# Nanobody replacements against a DUF503 domain-containing protein

Target, a DUF503 domain-containing protein: MYVVYGKITLFLPYCSSLKEKRKIVLSIVDRVRKRFNVSIAEVDDHELWQRCSLGFAAVTAKHAEIESIIEAVYSSMDRHINQLQILSFHYDITRPSDK

Starting nanobody: QVQLVETGGGLVQAGGSLRLSCAASGNISIFHRMGWYRQAPGKQRELVAAINSYGSAGYADSVQGRFTISRDNAKNAVYLQMNSLTPEDTAVYFCNAFRIVRSGGPDDSNYWGQGTQVTVSS

A model of the two together, with the target as the first chain:
């Protein structure tokens, strides 16, 4: 069993309200959730118009599926290529132990 | 680590054209996204254009139809063709490259060039 998890920080240079920000964030979140059983949410910067921090996690039995999960998360942001900069996108993989 | 070096900036008359080049010291095929940003004095840095690894590009509204981004993986380079320039395009232009990274590794998500000045005179 594998757990894949990560944190993404975004800069949204053209947002001038929380409403504009949330439209982009919801588009990303909803697209990810439709393709994979991924927990994804804004985890920081909630009051900032031009910043967004997303956390995600997923469980899979197949190591080969990890790349597909990461690609799905990334591609949801790539559809907004002219509206955001990805400041960081880090992920890691863990195998839960019985200890 | 990959280094990015911009060239092609300079002084140009309004209505003119410039081509910016961004040369990478390493293989750019590892990057999920490359792009150009600009910053004018006293203004916030803004996205100008970005291109993904599939060749799909996006542009800021202010440059749509005038600027074209392209990438050439064989030459490890990204280009910005800037046409119909106006004084509002005057800024320092930065090349950027982005990749997804595994936590705890040696690589950064983003790499930046030092910037090249573009000045458009009326």
């Amino acid at each position: 069993m594998y757990v894949v998890y990560g944190k993404i920080t975004l800069f949204l240079p053209y947002c001038s309200s929380l409403k504009e920000k949330r439209k982009i964030v919801l588009s990303i979140v909803d697209r990810v959730r439709k393709r994979f059983n991924v927990s994804i949410a804004e985890v920081d910067d909630h009051e900032l118009w031009q910043r967004c921090s997303l956390g995600f996690a997923a469980v899979t039995a197949k190591h080969a599926e990890i790349e597909s999960i990461i690609e799905a998360v990334y591609s949801s942001m790539d559809r907004h290529i002219n509206q955001l900069q990805i400041l960081s996108f880090h992920y890691d993989i863990t195998r839960p132990s019985d200890k | 680590q990959v280094q990015l070096v911009e060239t092609g900036g300079g002084l140009v008359q309004a209505g003119g054209s410039l081509r910016l080049s961004c040369a990478a010291s390493g293989n750019i095929s590892i990057f999920h996204r490359m792009g150009w940003y600009r910053q004018a004095p006293g203004k916030q840095r803004e996205l100008v254009a970005a291109i993904n690894s599939y060749g799909s590009a996006g542009y800021a509204d202010s440059v749509q139809g005038r600027f074209t981004i392209s990438r050439d993986n064989a030459k490890n380079a990204v280009y910005l063709q800037m046409n119909s320039l106006t004084p509002e395009d005057t800024a320092v232009y930065f090349c950027n490259a982005f990749r997804i990274v595994r936590s705890g590794g040696p690589d950064d998500s983003n790499y930046w060039g030092q910037g090249t000045q573009v000045t458009v005179s009326s």

All structures and outcomes here come from computed predictions rather than measurements.

## Y54T, F98N and R102P

In terms of predicted binding, Y54T with F98N and R102P is a large step backward from the parent sequence, here the starting nanobody. In the binder's CDR3, F98 lies against target Y74, I86 and F89; asparagine offers hydrogen bonds but abandons F89. Proline removes the salt bridge from binder R102 to target D92, while position 54 has little contact to lose. Either CDR3 change could explain the drop.

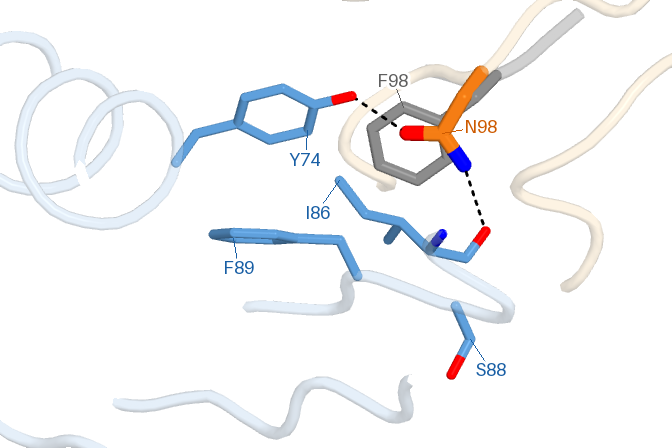
F98N beside target Y74, I86 and F89, with the old side chain gray, the new one orange and target residues blue. Each close-up shows one of several predicted models, with close polar atoms joined by dashes; the description keeps to bonds found in a majority of the models.

## I51V, S103I and S109N

Between the parent sequence and the I51V, S103I, S109N mutant, the better predicted binder is the mutant. Binder I103 keeps the backbone pairing with target Y91 and extends its packing to H90 and Y91. Binder N109 reaches farther than serine, adding a hydrogen bond to target H90 and contact with F89. Position 51 stays peripheral, so a fuller fit along the target strand probably explains the gain. All three replacements carry forward.

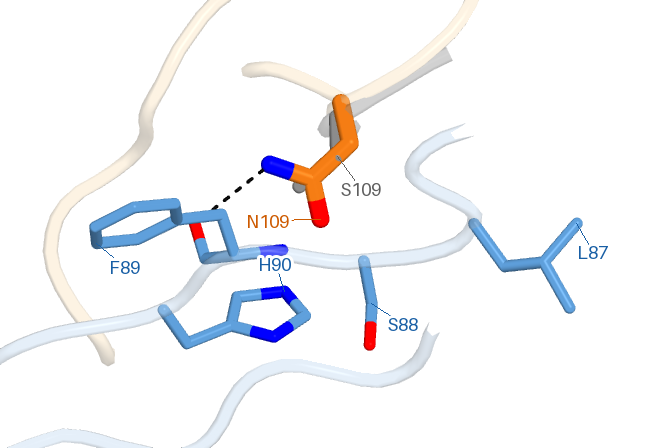
S109N alongside target S88, F89 and H90.

## A50E, Y59F and F98W

The predicted consequence of A50E, Y59F and F98W is greatly weakened binding. The mutant cannot be placed reliably on the target, so its contacts are unknown. A charge beside hydrophobic target I81, or a larger ring at binder position 98, may be hard to accommodate.

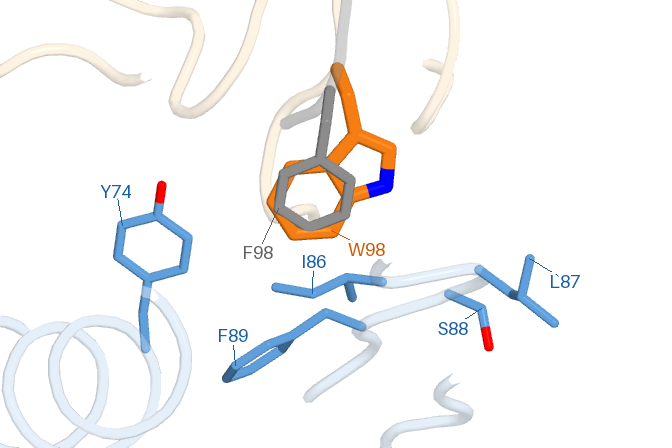
F98W with target Y74, I86 and F89.

## N52H, Y59L and N110T

With N52H, Y59L and N110T present, the binder's hold is expected to loosen. Binder H52 trades a hydrogen bond to target D78 for one to Y74. L59 loses the binder's backbone bond to target N82, and T110 loses asparagine's bonds to the backbone of target I86 and L87. Histidine's new contacts apparently cannot compensate.

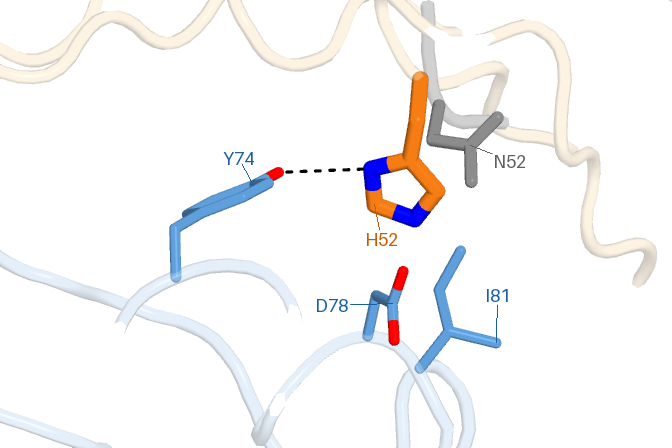
N52H among target Y74, D78 and I81.

## I28S, S29R and S56T

The I28S, S29R, S56T mutant is predicted to bind more tightly than the parent sequence. Binder positions 28 and 29 make no lasting contact before or after, and position 56 only grazes target I81. Elsewhere, binder R33 gains a salt bridge to target D78 while other contacts disappear, so the structure offers no clear explanation. These replacements join the parent sequence.

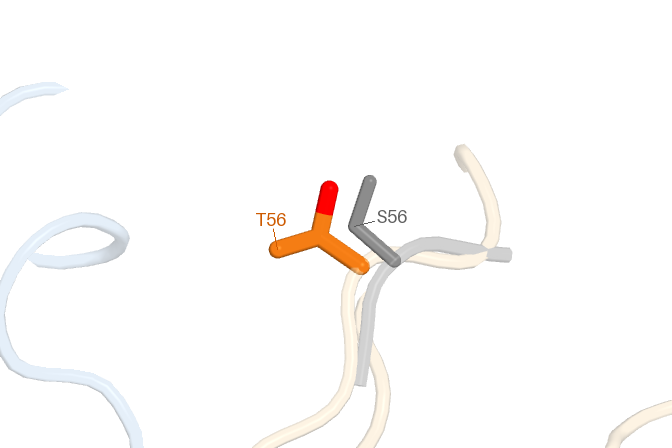
S56T, with no target residue near enough to draw.

## A57D, G58H and Y59Q

For modelled binding, A57D with G58H and Y59Q is a step backward. Binder H58 rests against target I81 and N82, which glycine only brushed, but D57 and Q59 make no stable contact. Target N82 loses its hydrogen bond to the backbone of binder position 59 and its packing with binder L47, which may outweigh the gain.

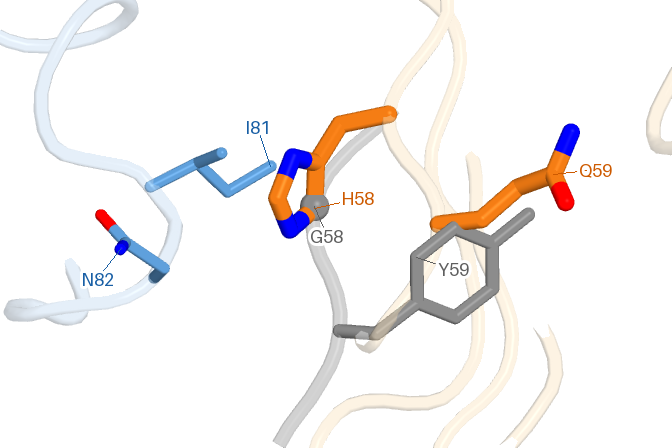
G58H and Y59Q near target I81 and N82.

## R33S and N52S

Of the parent sequence and the R33S, N52S mutant, predictions favor the mutant. Removing binder R33 sacrifices a salt bridge to target D78 and contacts with I81 and L84, while binder S52 preserves a hydrogen bond to D78. Binder H32 and Y54 now bond to target E71, and Y54 settles against target Y74. Smaller side chains may let these loops sit better on the helix. Both serines are kept.

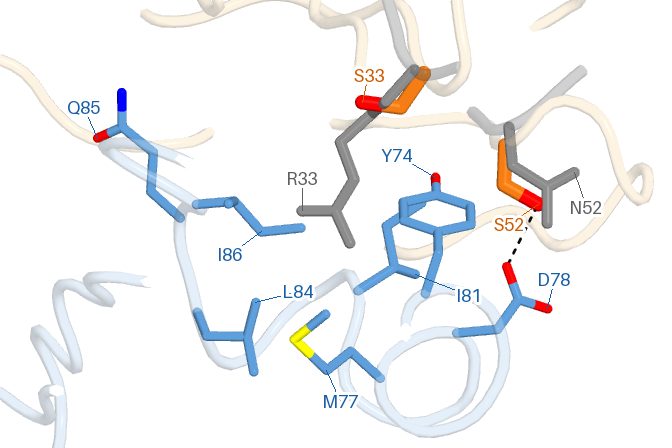
R33S and N52S facing target Y74, D78, I81 and L84.

## A50M, S52Y and T56D

Together, A50M, S52Y and T56D sharply weaken predicted binding. Binder M50 still touches target I81, but Y52 and D56 both forfeit hydrogen bonds to target D78, and D56 puts a negative charge beside that acid. Binder Y54 also loses target E71, Y74 and S75. Repulsion and crowding are plausible causes.

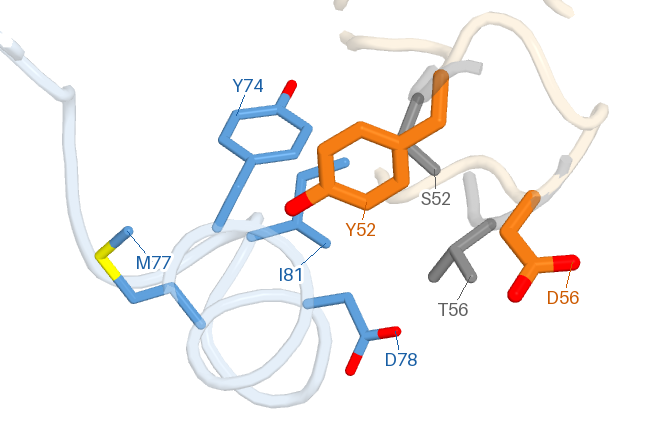
S52Y and T56D around target Y74, D78 and I81.

## I100Y and N109T

Given I100Y and N109T, the modelled grip slackens. Binder Y100 retains isoleucine's packing partners and adds a hydrogen bond to target E71. However, binder T109 loses the bonds to target H90 and the F89 backbone, suggesting that threonine lacks the reach of asparagine's amide.

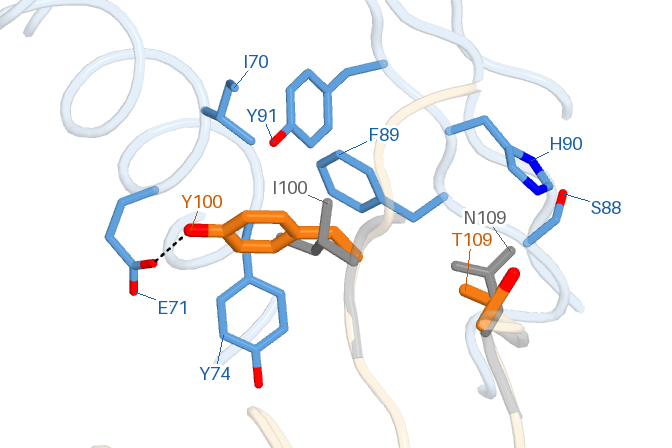
I100Y and N109T with target E71, Y74, F89 and H90.

## A50R, T56N and F98L

The A50R, T56N, F98L mutant is computed to bind far more loosely than the parent sequence. Binder R50 adds bonds to the backbone of target I81 and L84, and N56 still bonds to target D78. Yet binder L98 touches only target I86, losing Y74 and F89. Hydrophobicity alone may not substitute for a ring among these aromatic neighbors.

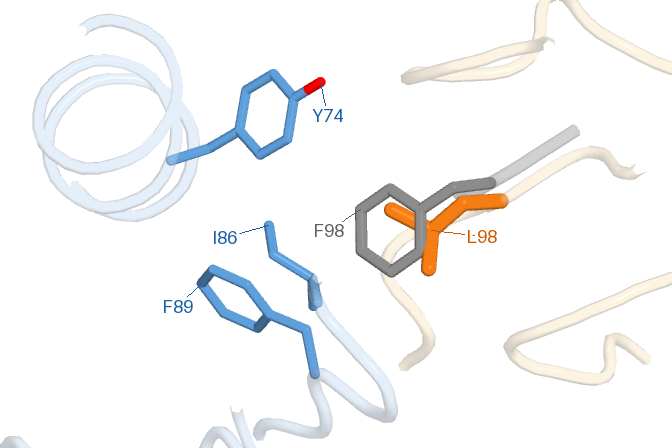
F98L beside target Y74, I86 and F89.

## V101Y and N110M

In predicted affinity, V101Y with N110M is a major setback. Binder Y101 maintains backbone pairing with target F89 and Y91 but loses valine's contact with H90. Binder M110 leans on target Q85 and has no amide for bonding to the I86 and L87 backbone. Binder F98 also loses target Y74, so the damage may extend beyond the replaced sites.

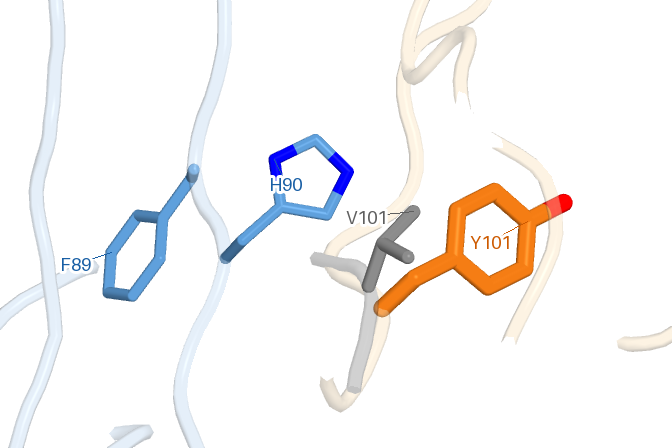
V101Y next to target F89 and H90.

## S33G, Y54N and N110K

Comparing the S33G, Y54N, N110K mutant with the parent sequence, the stronger predicted binder is the parent. Binder position 33 remains marginal, and K110 keeps the backbone bond to target I86 but not L87. Binder N54 bonds to target D78, but tyrosine's helix packing vanishes, as do the bonds from binder S52 and T56 to D78. A poorer helix fit probably contributes.

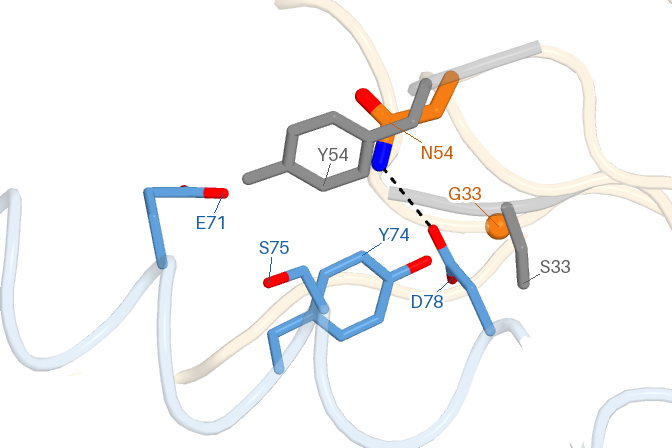
Y54N and S33G near target E71, Y74, S75 and D78.

## T56R, F98Y and N110M

The expected result of T56R, F98Y and N110M is much weaker binding. Binder R56 forms a salt bridge with target D78. Meanwhile, binder Y98 gains a bond to the target F89 backbone but leaves Y74, and M110 loses asparagine's bonds to the target strand. Complementary charge seems insufficient to offset these CDR3 losses.

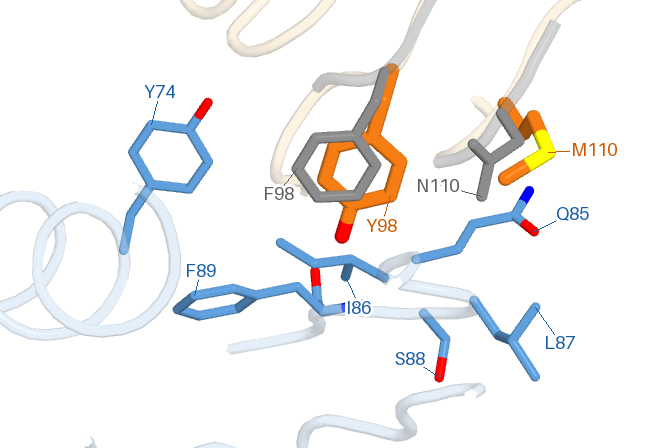
F98Y and N110M with target Y74, I86, L87 and F89.

## S33R and A50S

Once S33R and A50S are in place, the predicted hold weakens. Binder R33 regains its salt bridge to target D78 and packs broadly, while S50 keeps alanine's contact with target I81. However, binder Y54 and T56 both lose packing on the helix. This fits the idea that arginine makes contacts at its neighbors' expense, although A50S may share responsibility.

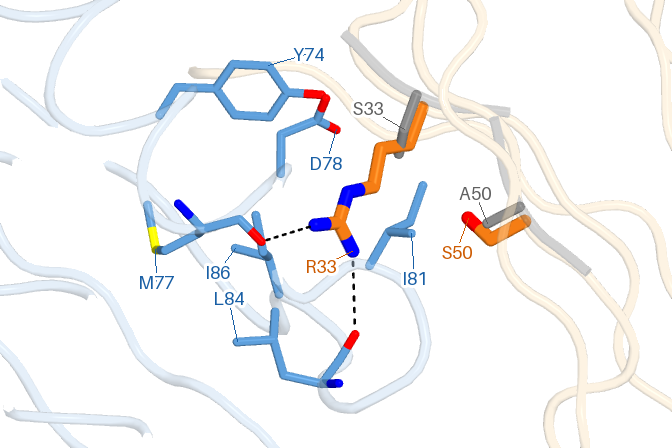
S33R and A50S among target Y74, D78, I81 and L84.

## V51M, F98V and I100Y

The V51M, F98V, I100Y mutant is modelled as a much looser binder than the parent sequence. Binder M51 remains peripheral, and Y100 again adds a bond to target E71. Binder V98, like leucine before it, retains target I86 but misses Y74 and F89, again suggesting that the ring matters.

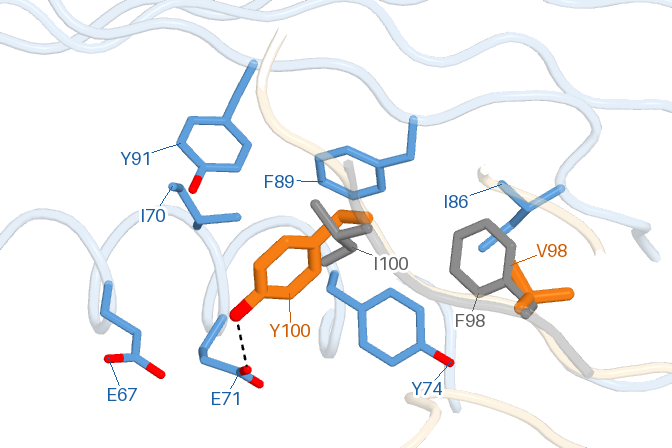
I100Y and F98V against target E71, Y74, I86 and F89.

## F98Y and N110L

For computed binding, F98Y with N110L is a long step backward. Binder Y98 again bonds to the target F89 backbone while losing Y74, so even an added hydroxyl may shift the ring. Binder L110 resembles asparagine in size, but its side chain cannot hydrogen-bond to target I86 and L87. The two effects cannot be separated here.

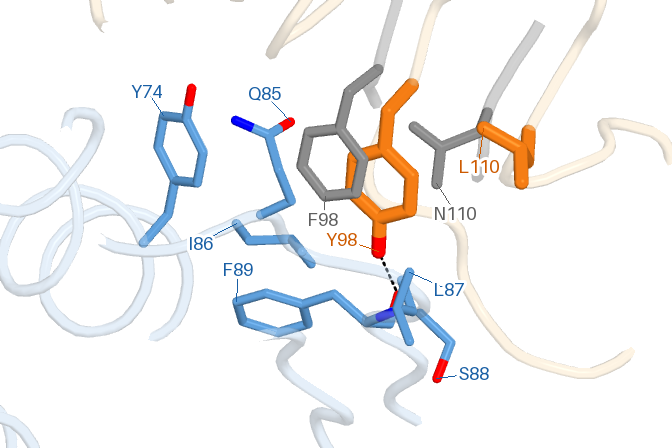
F98Y and N110L along target Y74, I86, L87 and F89.

## A57W and N110W

Between the A57W, N110W mutant and the parent sequence, the parent is expected to bind better. Binder W57 only skims the target, and W110 preserves the bonds to the backbone of target I86 and L87. Binder framework residues Y37 and L47 lose target Q85 and N82, respectively, perhaps because the bulky rings alter the fit.

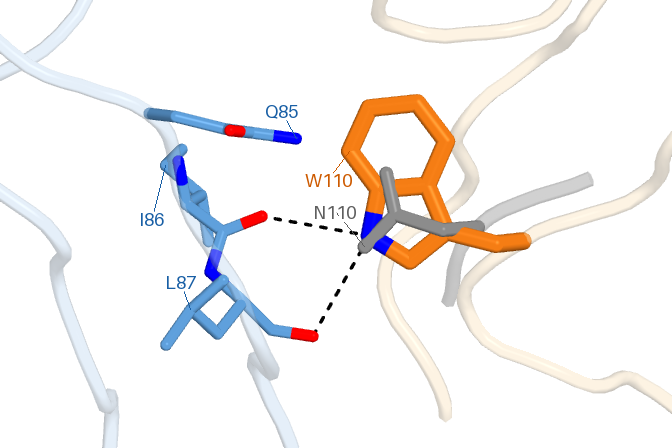
N110W beside target Q85, I86 and L87.

## S33G, Y54H and N110E

Combining S33G, Y54H and N110E greatly reduces predicted binding. Binder G33 stays marginal, and H54 keeps much of tyrosine's helix contact. Binder E110 bonds to target Q85 instead of the I86 and L87 backbone, possibly because a carboxylate cannot donate hydrogen bonds. Other contacts come and go, leaving the size of the drop only partly explained.

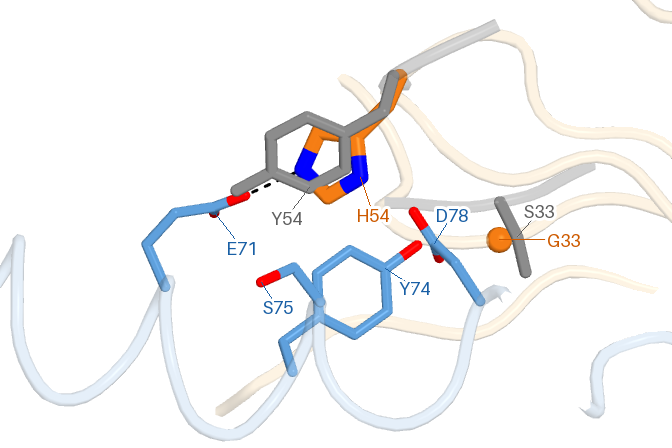
Y54H and S33G facing target E71, Y74, S75 and D78.

## T56I, Y59L and R102A

With T56I, Y59L and R102A, the binder's grip is predicted to loosen. Binder I56 touches target D78 without threonine's hydrogen bond, and A102 loses arginine's salt bridge to target D92 and contact with I93. Binder L59 retains its backbone bond to target N82, making the other replacements the likelier causes.

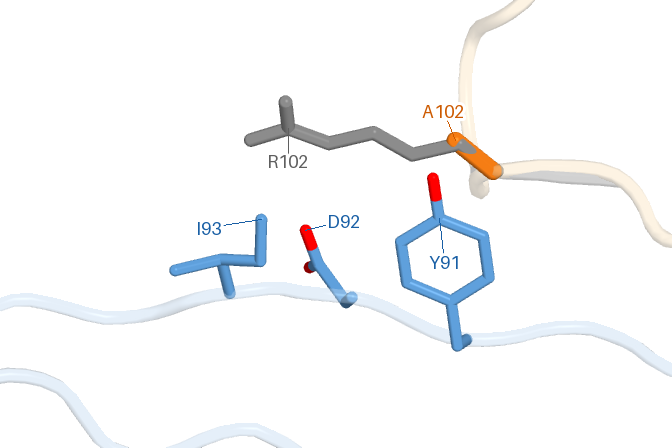
R102A alongside target Y91, D92 and I93.

## What this target wants from a binder

The best design combines I28S, S29R, R33S, I51V, N52S, S56T, S103I and S109N, and is predicted to bind far better than the starting nanobody.

Final sequence: QVQLVETGGGLVQAGGSLRLSCAASGNSRIFHSMGWYRQAPGKQRELVAAVSSYGTAGYADSVQGRFTISRDNAKNAVYLQMNSLTPEDTAVYFCNAFRIVRIGGPDDNNYWGQGTQVTVSS

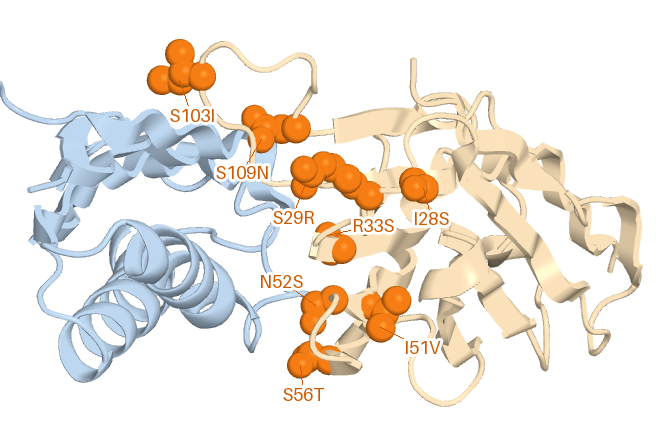
The final complex, with the target pale blue, the binder pale orange and side chains that differ from the start as orange spheres.

The predictions favor a CDR3 that pairs with the target strand at F89 and Y91 through the backbones of binder V101 and I103. Around that pairing, they favor hydrogen-bonding asparagines at 109 and 110, an arginine at 102 opposite target D92, and hydrophobic F98 and I100 against target Y74 and F89. Every mutant lacking F98 fares far worse, although each also carries other replacements.

On the target helix, the predictions favor small binder residues at 33 and 50, small hydroxyl side chains at 52 and 56 facing target D78, and binder H32 and Y54 reaching target E71 and Y74. They argue against bulk at binder positions 33, 50 and 52, an acid beside target D78, and nonpolar or acidic residues at binder position 110. An added hydrogen bond or salt bridge appears to be a poor trade when it comes with the loss of existing aromatic packing.